# Reading a nanobody interface with the UPF0102 protein DDZ73_16365

The starting design is a 118-residue nanobody (VHH) that has no reliably modelled position on its target, the UPF0102 protein DDZ73_16365. Nothing here is measured: both the structures and the effects on binding are computed predictions.

Target sequence: MKRRPPGSHHWSEDIAAEFLQRQGLVLLLRNYRSRTGEIDLIMIDGQTLVFIEVKQRRDSQFGRPEEAVSRAKQAKLRRTAASYLQRHDRLQSRPCRFDVVAITGSPHAPDCRWIQNAFH

Starting nanobody: EVQLVESGGGLVQPGRSLTLSCAASGFTYSDDVSGWYRQAPGKQRELVAAIFYDVTTYADSVKGRFTISRDNAKNSIYLQMNSLRPEDTALYYCARGVNRGGITRIVWGQGTQVTVSS

Here is the predicted structure of the unmutated complex.
């Protein structure tokens, strides 16, 4: 069983949520958990349900979008999102997508890269 | 233009209840996402509760004590706050995601103060 330690990564998730809110997304839920995994942020962009993975990058000069989330993690995120949707009948017909927000720098000077539709 | 007006804040003793109201004026849709946020002095604004269609979510710190609801006929959302604690003291804001022409914006109210102290 994989468990996220309290407070070990919350600053990057806070930064990502605030960044996306400035882009017009509305936060619905943080840290959704099911038997299959965890989704860092669930947000609404218009009528689209957006499942967001927040990644903290080190001083790498460039991260490729298709390699930002491993294939194994992508599969886990899809299963976890499906679990969420099955619990909410009215959301099952809504458009949805998976985004990544990559955070580099420090809590005081963060750099955010938003990758929409990072995988399917 | 959509405007949000919060009401129902005040000074209350710990353990008591308050109901916050947020009335929207202008054109809104029943399927817009709505929520309550709060901000204590020196802290960042945090999500308290959100409602999207019939799906409700809550911050862990308020689960079981607070309830968000919506009345589409009155174009309003509510926050029922039970078992209030001093830690709930904050300026409470209503927020709504408004989609117009494929562009979504968050509209904020001006806030209503809730103070919980003996």
């Amino acid at each position: 069983m994989k468990r996220r330690p309290p407070g070990s990564h919350h600053w990057s998730e806070d930064i990502a949520a605030e960044f996306l809110q400035r882009q017009g997304l509305v936060l619905l839920l943080r840290n959704y958990r099911s038997r299959t995994g965890e989704i860092d942020l669930i947000m609404i962009d218009g009528q689209t349900l957006v499942f967001i993975e927040v990644k903290q990058r080190r001083d790498s000069q460039f991260g490729r979008p298709e390699e930002a989330v491993s294939r194994a993690k992508q599969a886990k995120l899809r299963r976890t999102a499906a679990s969420y949707l099955q619990r909410h009948d009215r959301l099952q017909s809504r458009p949805c997508r998976f985004d990544v927000v990559a955070i580099t720098g420090s809590p005081h000077a963060p750099d955010c890269r938003w990758i929409q539709n990072a995988f399917h | 233009e959509v405007q949000l007006v919060e009401s129902g804040g005040g000074l209350v003793q710990p353990g008591r209840s308050l109901t916050l109201s947020c009335a929207a004026s202008g054109f809104t849709y029943s399927d817009d996402v709505s929520g309550w946020y709060r901000q204590a002095p020196g802290k960042q604004r945090e999500l308290v509760a959100a409602i999207f269609y019939d799906v409700t979510t809550y911050a862990d710190s308020v689960k079981g004590r607070f309830t968000i609801s919506r009345d589409n006929a009155k174009n309003s959302i509510y926050l029922q706050m039970n078992s209030l604690r001093p830690e709930d003291t904050a300026l409470y804001y209503c927020a709504r995601g408004v989609n117009r022409g494929g562009i979504t914006r968050i509209v904020w109210g001006q806030g209503t103060q809730v103070t919980v102290s003996s």

Residues are numbered sequentially along each chain, not by an antibody scheme. All mutations are in the binder, whose recognition loops are CDR1, CDR2 and CDR3. Each variant is made from, and compared with, the parent, meaning the best design so far.

## The CDR2 aromatics and CDR3 position 99

Assessed with Phe52Ser, the binder is predicted to underperform the parent. Neither design settles into a dependable pose, so contacts cannot explain the difference. Serine removes a broad hydrophobic ring from CDR2, which may leave less surface to bury against the target.

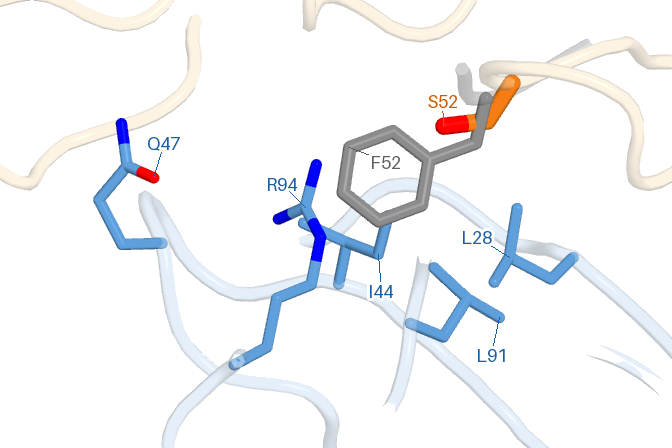
Phe52Ser, with the old side chain in gray, the new one in orange and target residues Leu28, Ile44, Gln47, Leu91 and Arg94 in blue. Here and below, any dashes link polar atoms that lie close in one sampled model; the text counts only contacts that most of the models share.

Given Asn99Arg, the model expects greatly improved binding. The nanobody now takes a defined position, with this CDR3 arginine lying against the target's Gly46 and Gln47 and hydrogen bonding to Gln47. Its length probably lets it reach a target loop that asparagine cannot. This variant becomes the parent.

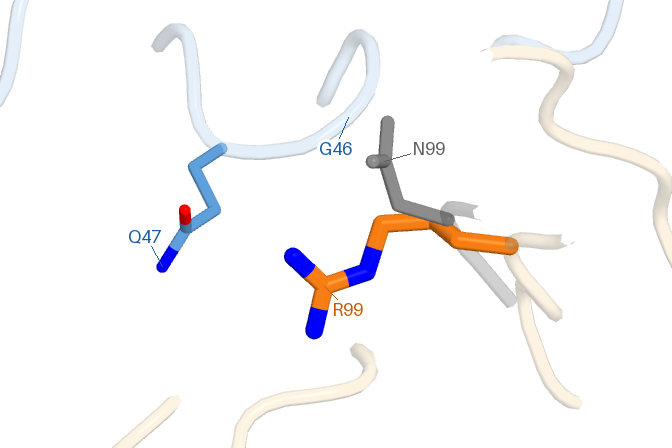
Asn99Arg beside target Gly46 and Gln47.

Here is what Tyr53Arg does to this binder: it sharply lowers predicted affinity. The parent's tyrosine rests against target Arg94 and hydrogen bonds to it, whereas the variant has no reliable placement. A positive charge so close to a target arginine is plausibly repelled.

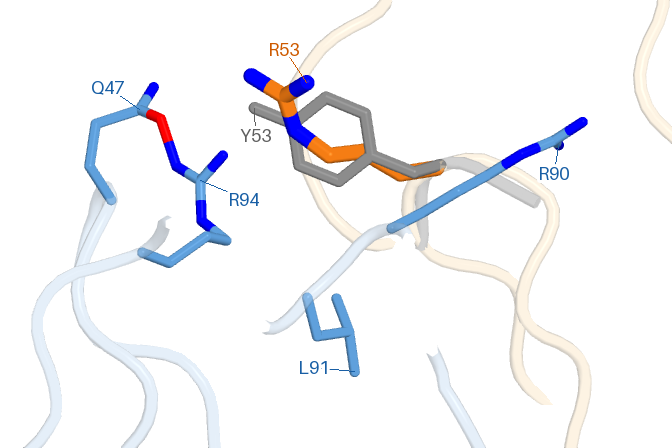
Tyr53Arg with target Gln47, Arg90, Leu91 and Arg94.

For Asp31Val+Phe52Trp, the affinity prediction is a steep decline from the parent. In CDR1, valine gives up the aspartate's hydrogen bond to target Gln47 and only grazes that residue. Tryptophan keeps the phenylalanine's contacts with target Ile44 and Leu91 and adds Leu28 and Arg94, while binder Asp54 gains a salt bridge to target Arg90. More contact need not mean a better fit, though the cost cannot be assigned to either mutation alone.

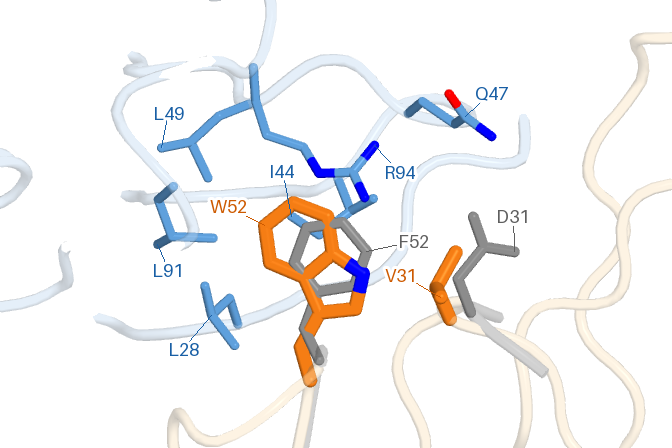
Asp31Val+Phe52Trp among target Leu28, Ile44, Gln47, Leu91 and Arg94.

With Ala50Phe in place, modelled binding is much weaker than for the parent. The alanine's methyl group sits against Leu28 on a target strand, and with phenylalanine the pose becomes uncertain. The likely reason is that this space has no room for a ring.

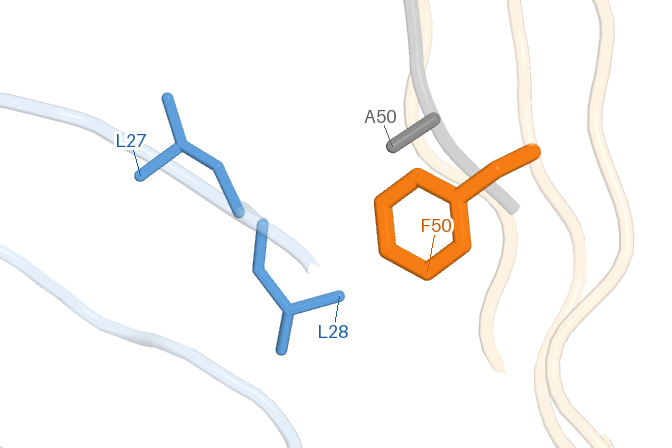
Ala50Phe next to target Leu27 and Leu28.

## CDR3 at the target's loops, CDR2 around target Leu91

It would seem that Arg105Gly leaves predicted affinity higher. Both residues only brush target Gly24, and binder Asp31 loses its hydrogen bond to target Gln47, so the contacts do not explain the gain. Glycine may let CDR3 adopt a more comfortable shape. The mutation joins Asn99Arg in the parent.

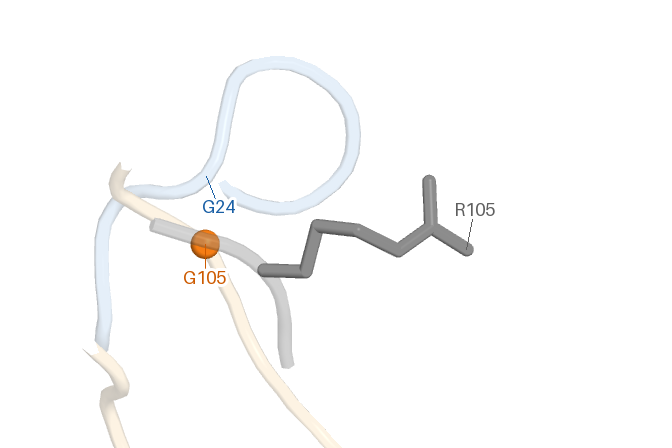
Arg105Gly near target Gly24.

When Tyr53Leu is assessed, the binder is predicted to perform like the parent. Leucine lies against target Arg90 and Arg94, as tyrosine does in this parent, and binder Asp31 gains a salt bridge to Arg94. Arginine has a hydrocarbon stem as well as a charged tip, so a nonpolar neighbor may be sufficient here. The parent keeps its tyrosine.

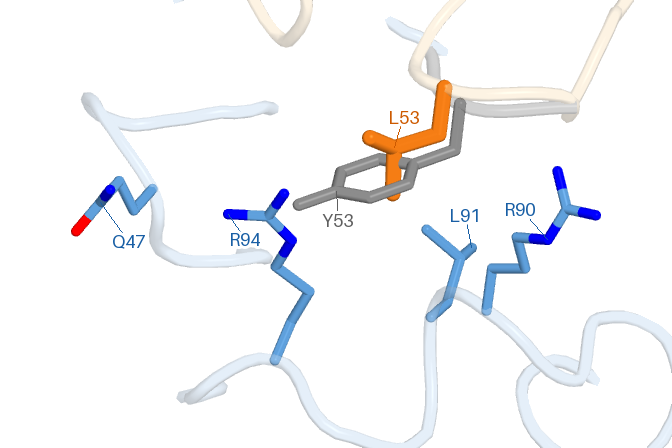
Tyr53Leu with target Gln47, Arg90, Leu91 and Arg94.

Given Thr104Ile, binding is expected to be greatly diminished. Threonine contacts target Gly46, but isoleucine meets Gly24 instead, and binder Arg99 no longer leans on target Gln47. The larger side chain, which lacks a hydroxyl, seems to disturb how CDR3 sits on that loop.

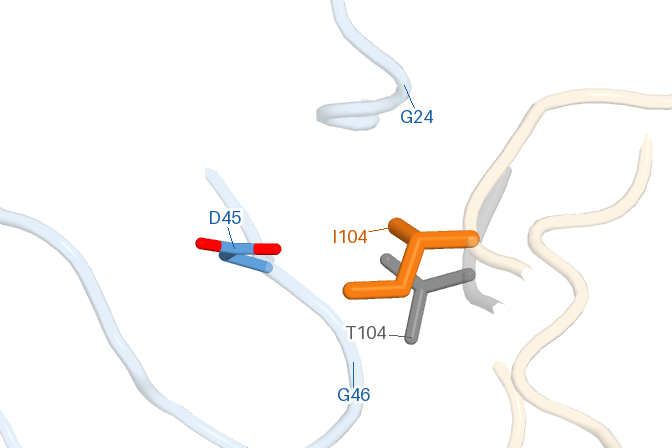
Thr104Ile with target Gly24, Asp45 and Gly46.

What Phe52Gln does to this binder is lower its computed affinity substantially. The parent's ring nestles among target Leu28, Ile44 and Leu91, while the glutamine variant finds no convincing pose. As with serine, a polar side chain is probably a poor partner for this hydrophobic patch.

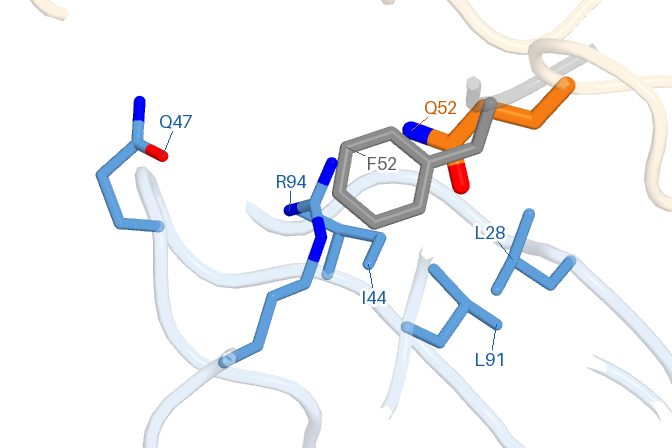
Phe52Gln among target Leu28, Ile44, Gln47, Leu91 and Arg94.

The affinity forecast for Val55Leu+Thr104Tyr is a large decline from the parent. Before the change, Val55 touches target His88 and Leu91, and Thr104 touches target Gly46. Afterwards the nanobody cannot be placed with confidence. Both mutations add bulk where the proteins already meet, so crowding is plausible at either site.

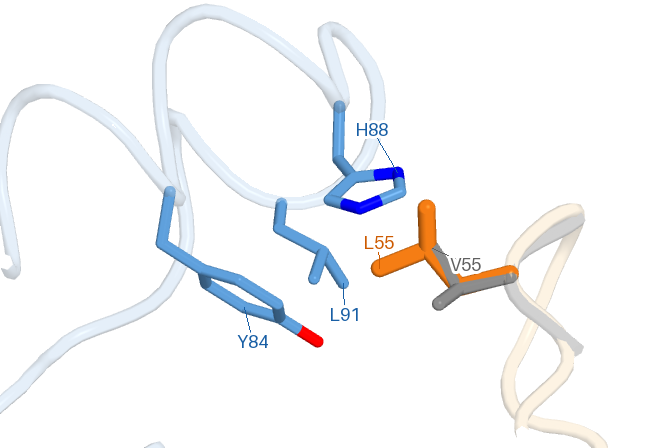
Val55Leu, with the variant laid onto the parent's pose, near target Tyr84, His88 and Leu91.

With Asp54Trp+Arg99Tyr in place, predicted binding is far weaker than for the parent. Asp54 normally lies beside target Arg90, and Arg99 against target Gly46 and Gln47, but the variant has no well-defined complex. Losing the arginine's reach could matter, as could losing a negative charge near Arg90. This pair does not separate the two effects.

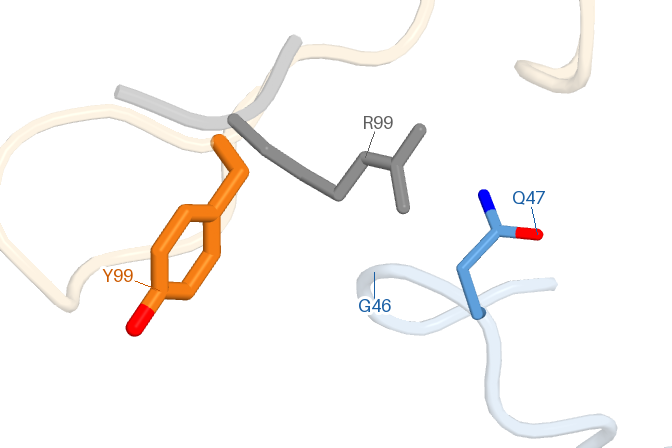
Arg99Tyr, with the variant laid onto the parent's pose, beside target Gly46 and Gln47.

## CDR1 and the neighboring loops

Asp31Tyr would seem to leave modelled affinity lower. The aspartate has only marginal contact with target Gln47 in this parent. Tyrosine presses against it, but binder Arg99 loses its own contact with Gln47. The two binder side chains may be competing for the same target residue.

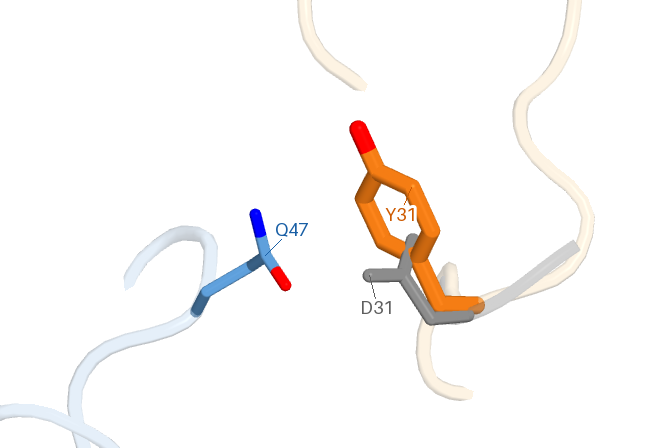
Asp31Tyr beside target Gln47.

Assessed with Val33Ala+Tyr53Leu, the binder is predicted to outperform the parent. Alanine keeps the valine's contacts with target Val26 and Ile44, and leucine keeps the tyrosine's with target Arg90 and Arg94. Binder Asp31 and Arg99 both gain hydrogen bonds to target Gln47, although Phe52 loses touch with target Leu28.

Because Tyr53Leu alone makes little difference to the same parent, the gain probably depends on Val33Ala, by itself or together with the leucine. A smaller side chain may let the loops settle closer to the target. Both mutations are carried forward.

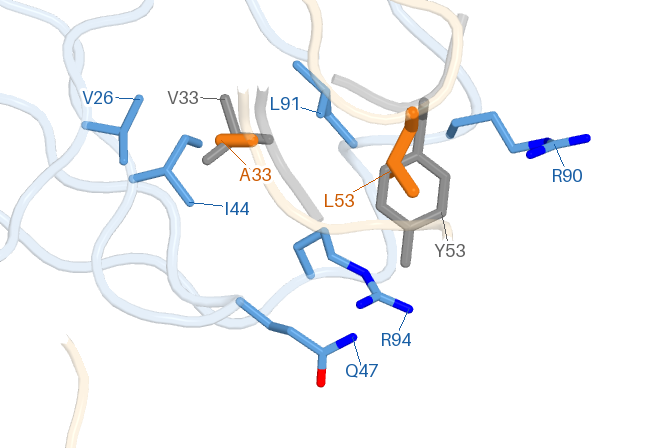
Val33Ala+Tyr53Leu with target Val26, Ile44, Gln47, Arg90, Leu91 and Arg94.

Given Ala33Ser+Arg99Thr, the model expects much poorer binding. The parent has Ala33 against target Val26 and Ile44 and Arg99 hydrogen bonded to target Gln47, while the variant's position is unresolved. Serine brings a hydroxyl to a nonpolar surface, and threonine is much shorter than arginine. Either change could be responsible.

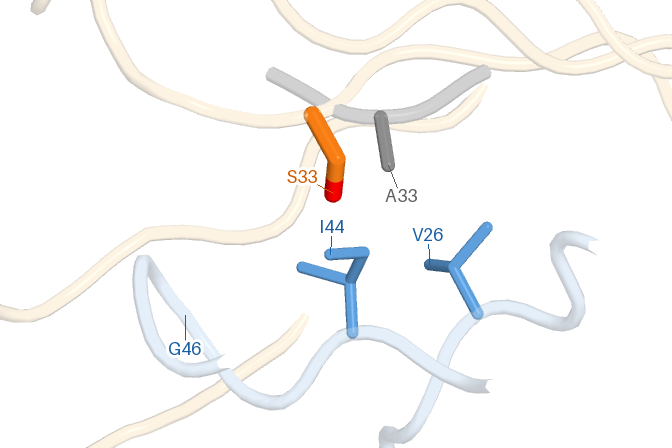
Ala33Ser near target Val26, Ile44 and Gly46.

Here is the effect of Ser34Leu+Asp54Glu: predicted affinity falls a long way. Serine skims target Val26, whereas leucine makes no consistent target contact. Glutamate stays against target Arg90 and adds a salt bridge to it. Elsewhere, binder Phe52 gains contact with target Gln47, but Arg99 loses its hydrogen bond there, and binder Thr57 parts from target Leu29. These scattered changes suggest a shifted interface, caused by either mutation or both, that the salt bridge does not make up for.

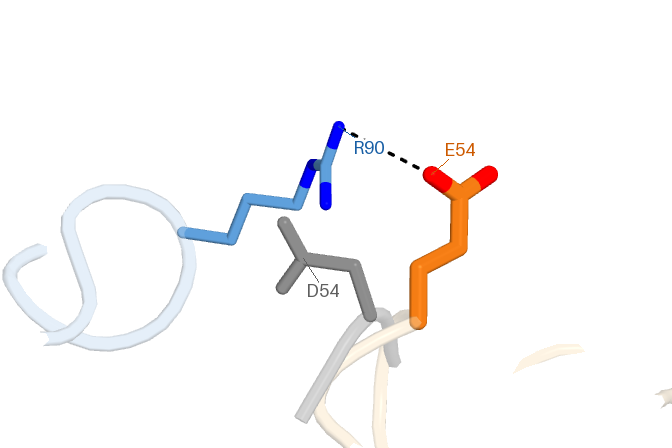
Asp54Glu beside target Arg90.

For Phe52Asn+Leu53Phe, computed affinity shows a severe decline from the parent. The parent's Phe52 contacts target Ile44, Leu91 and Arg94, and its Leu53 contacts Arg90 and Arg94. The variant yields no trustworthy pose. The result agrees with the other polar replacements at position 52, although the new ring at 53 may also contribute.

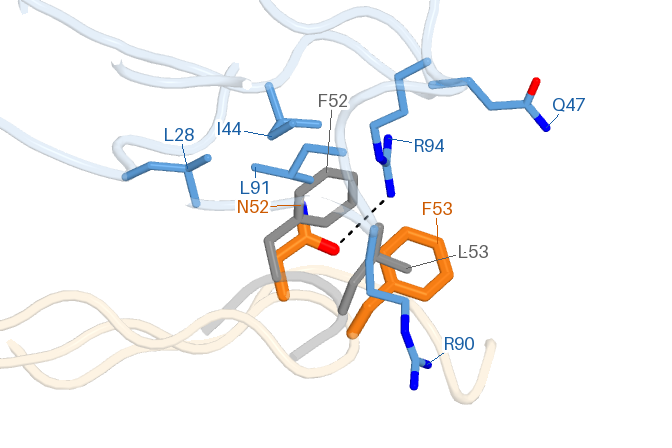
Phe52Asn+Leu53Phe among target Leu28, Ile44, Gln47, Arg90, Leu91 and Arg94.

## The whole interface

The best design of the series carries Val33Ala+Tyr53Leu+Asn99Arg+Arg105Gly. It has a confidently modelled interface and is predicted to bind far better than the starting nanobody.

Its sequence: EVQLVESGGGLVQPGRSLTLSCAASGFTYSDDASGWYRQAPGKQRELVAAIFLDVTTYADSVKGRFTISRDNAKNSIYLQMNSLRPEDTALYYCARGVRRGGITGIVWGQGTQVTVSS

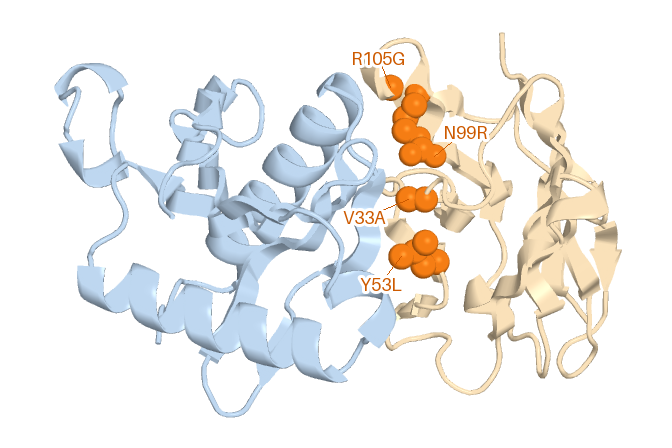
The whole final complex, with the target in pale blue, the binder in pale orange and the side chains that differ from the start as orange spheres.

The predictions favor a binder that covers the target's hydrophobic surface with closely sized side chains. Phe52 supplies a ring against target Ile44 and Leu91, flanked by small alanines: Ala33 against target Val26 and Ile44, and Ala50 against Leu28. Binder Leu47, Val55 and Ile106 extend this cover, while Tyr37 and Thr57 hydrogen bond to target Gln21 and the Leu28 backbone, respectively. None of these supporting positions is varied on its own.

The target loop from Asp45 to Gln47 appears to want polar partners: a long arginine at binder position 99 and an aspartate at 31, both hydrogen bonding to Gln47, and a threonine at 104 bonding to Asp45. Glycine is preferred to arginine at 105. Near target Arg90 and Arg94, leucine or tyrosine suits binder position 53, with Asp31 and Asp54 offering complementary charge.

The predictions argue against polar replacements for Phe52, a positive charge at 53, a ring at 31 or 50, and added hydrophobic bulk at 104. They favor keeping Arg99 engaged with target Gln47 over adding a contact that disturbs it.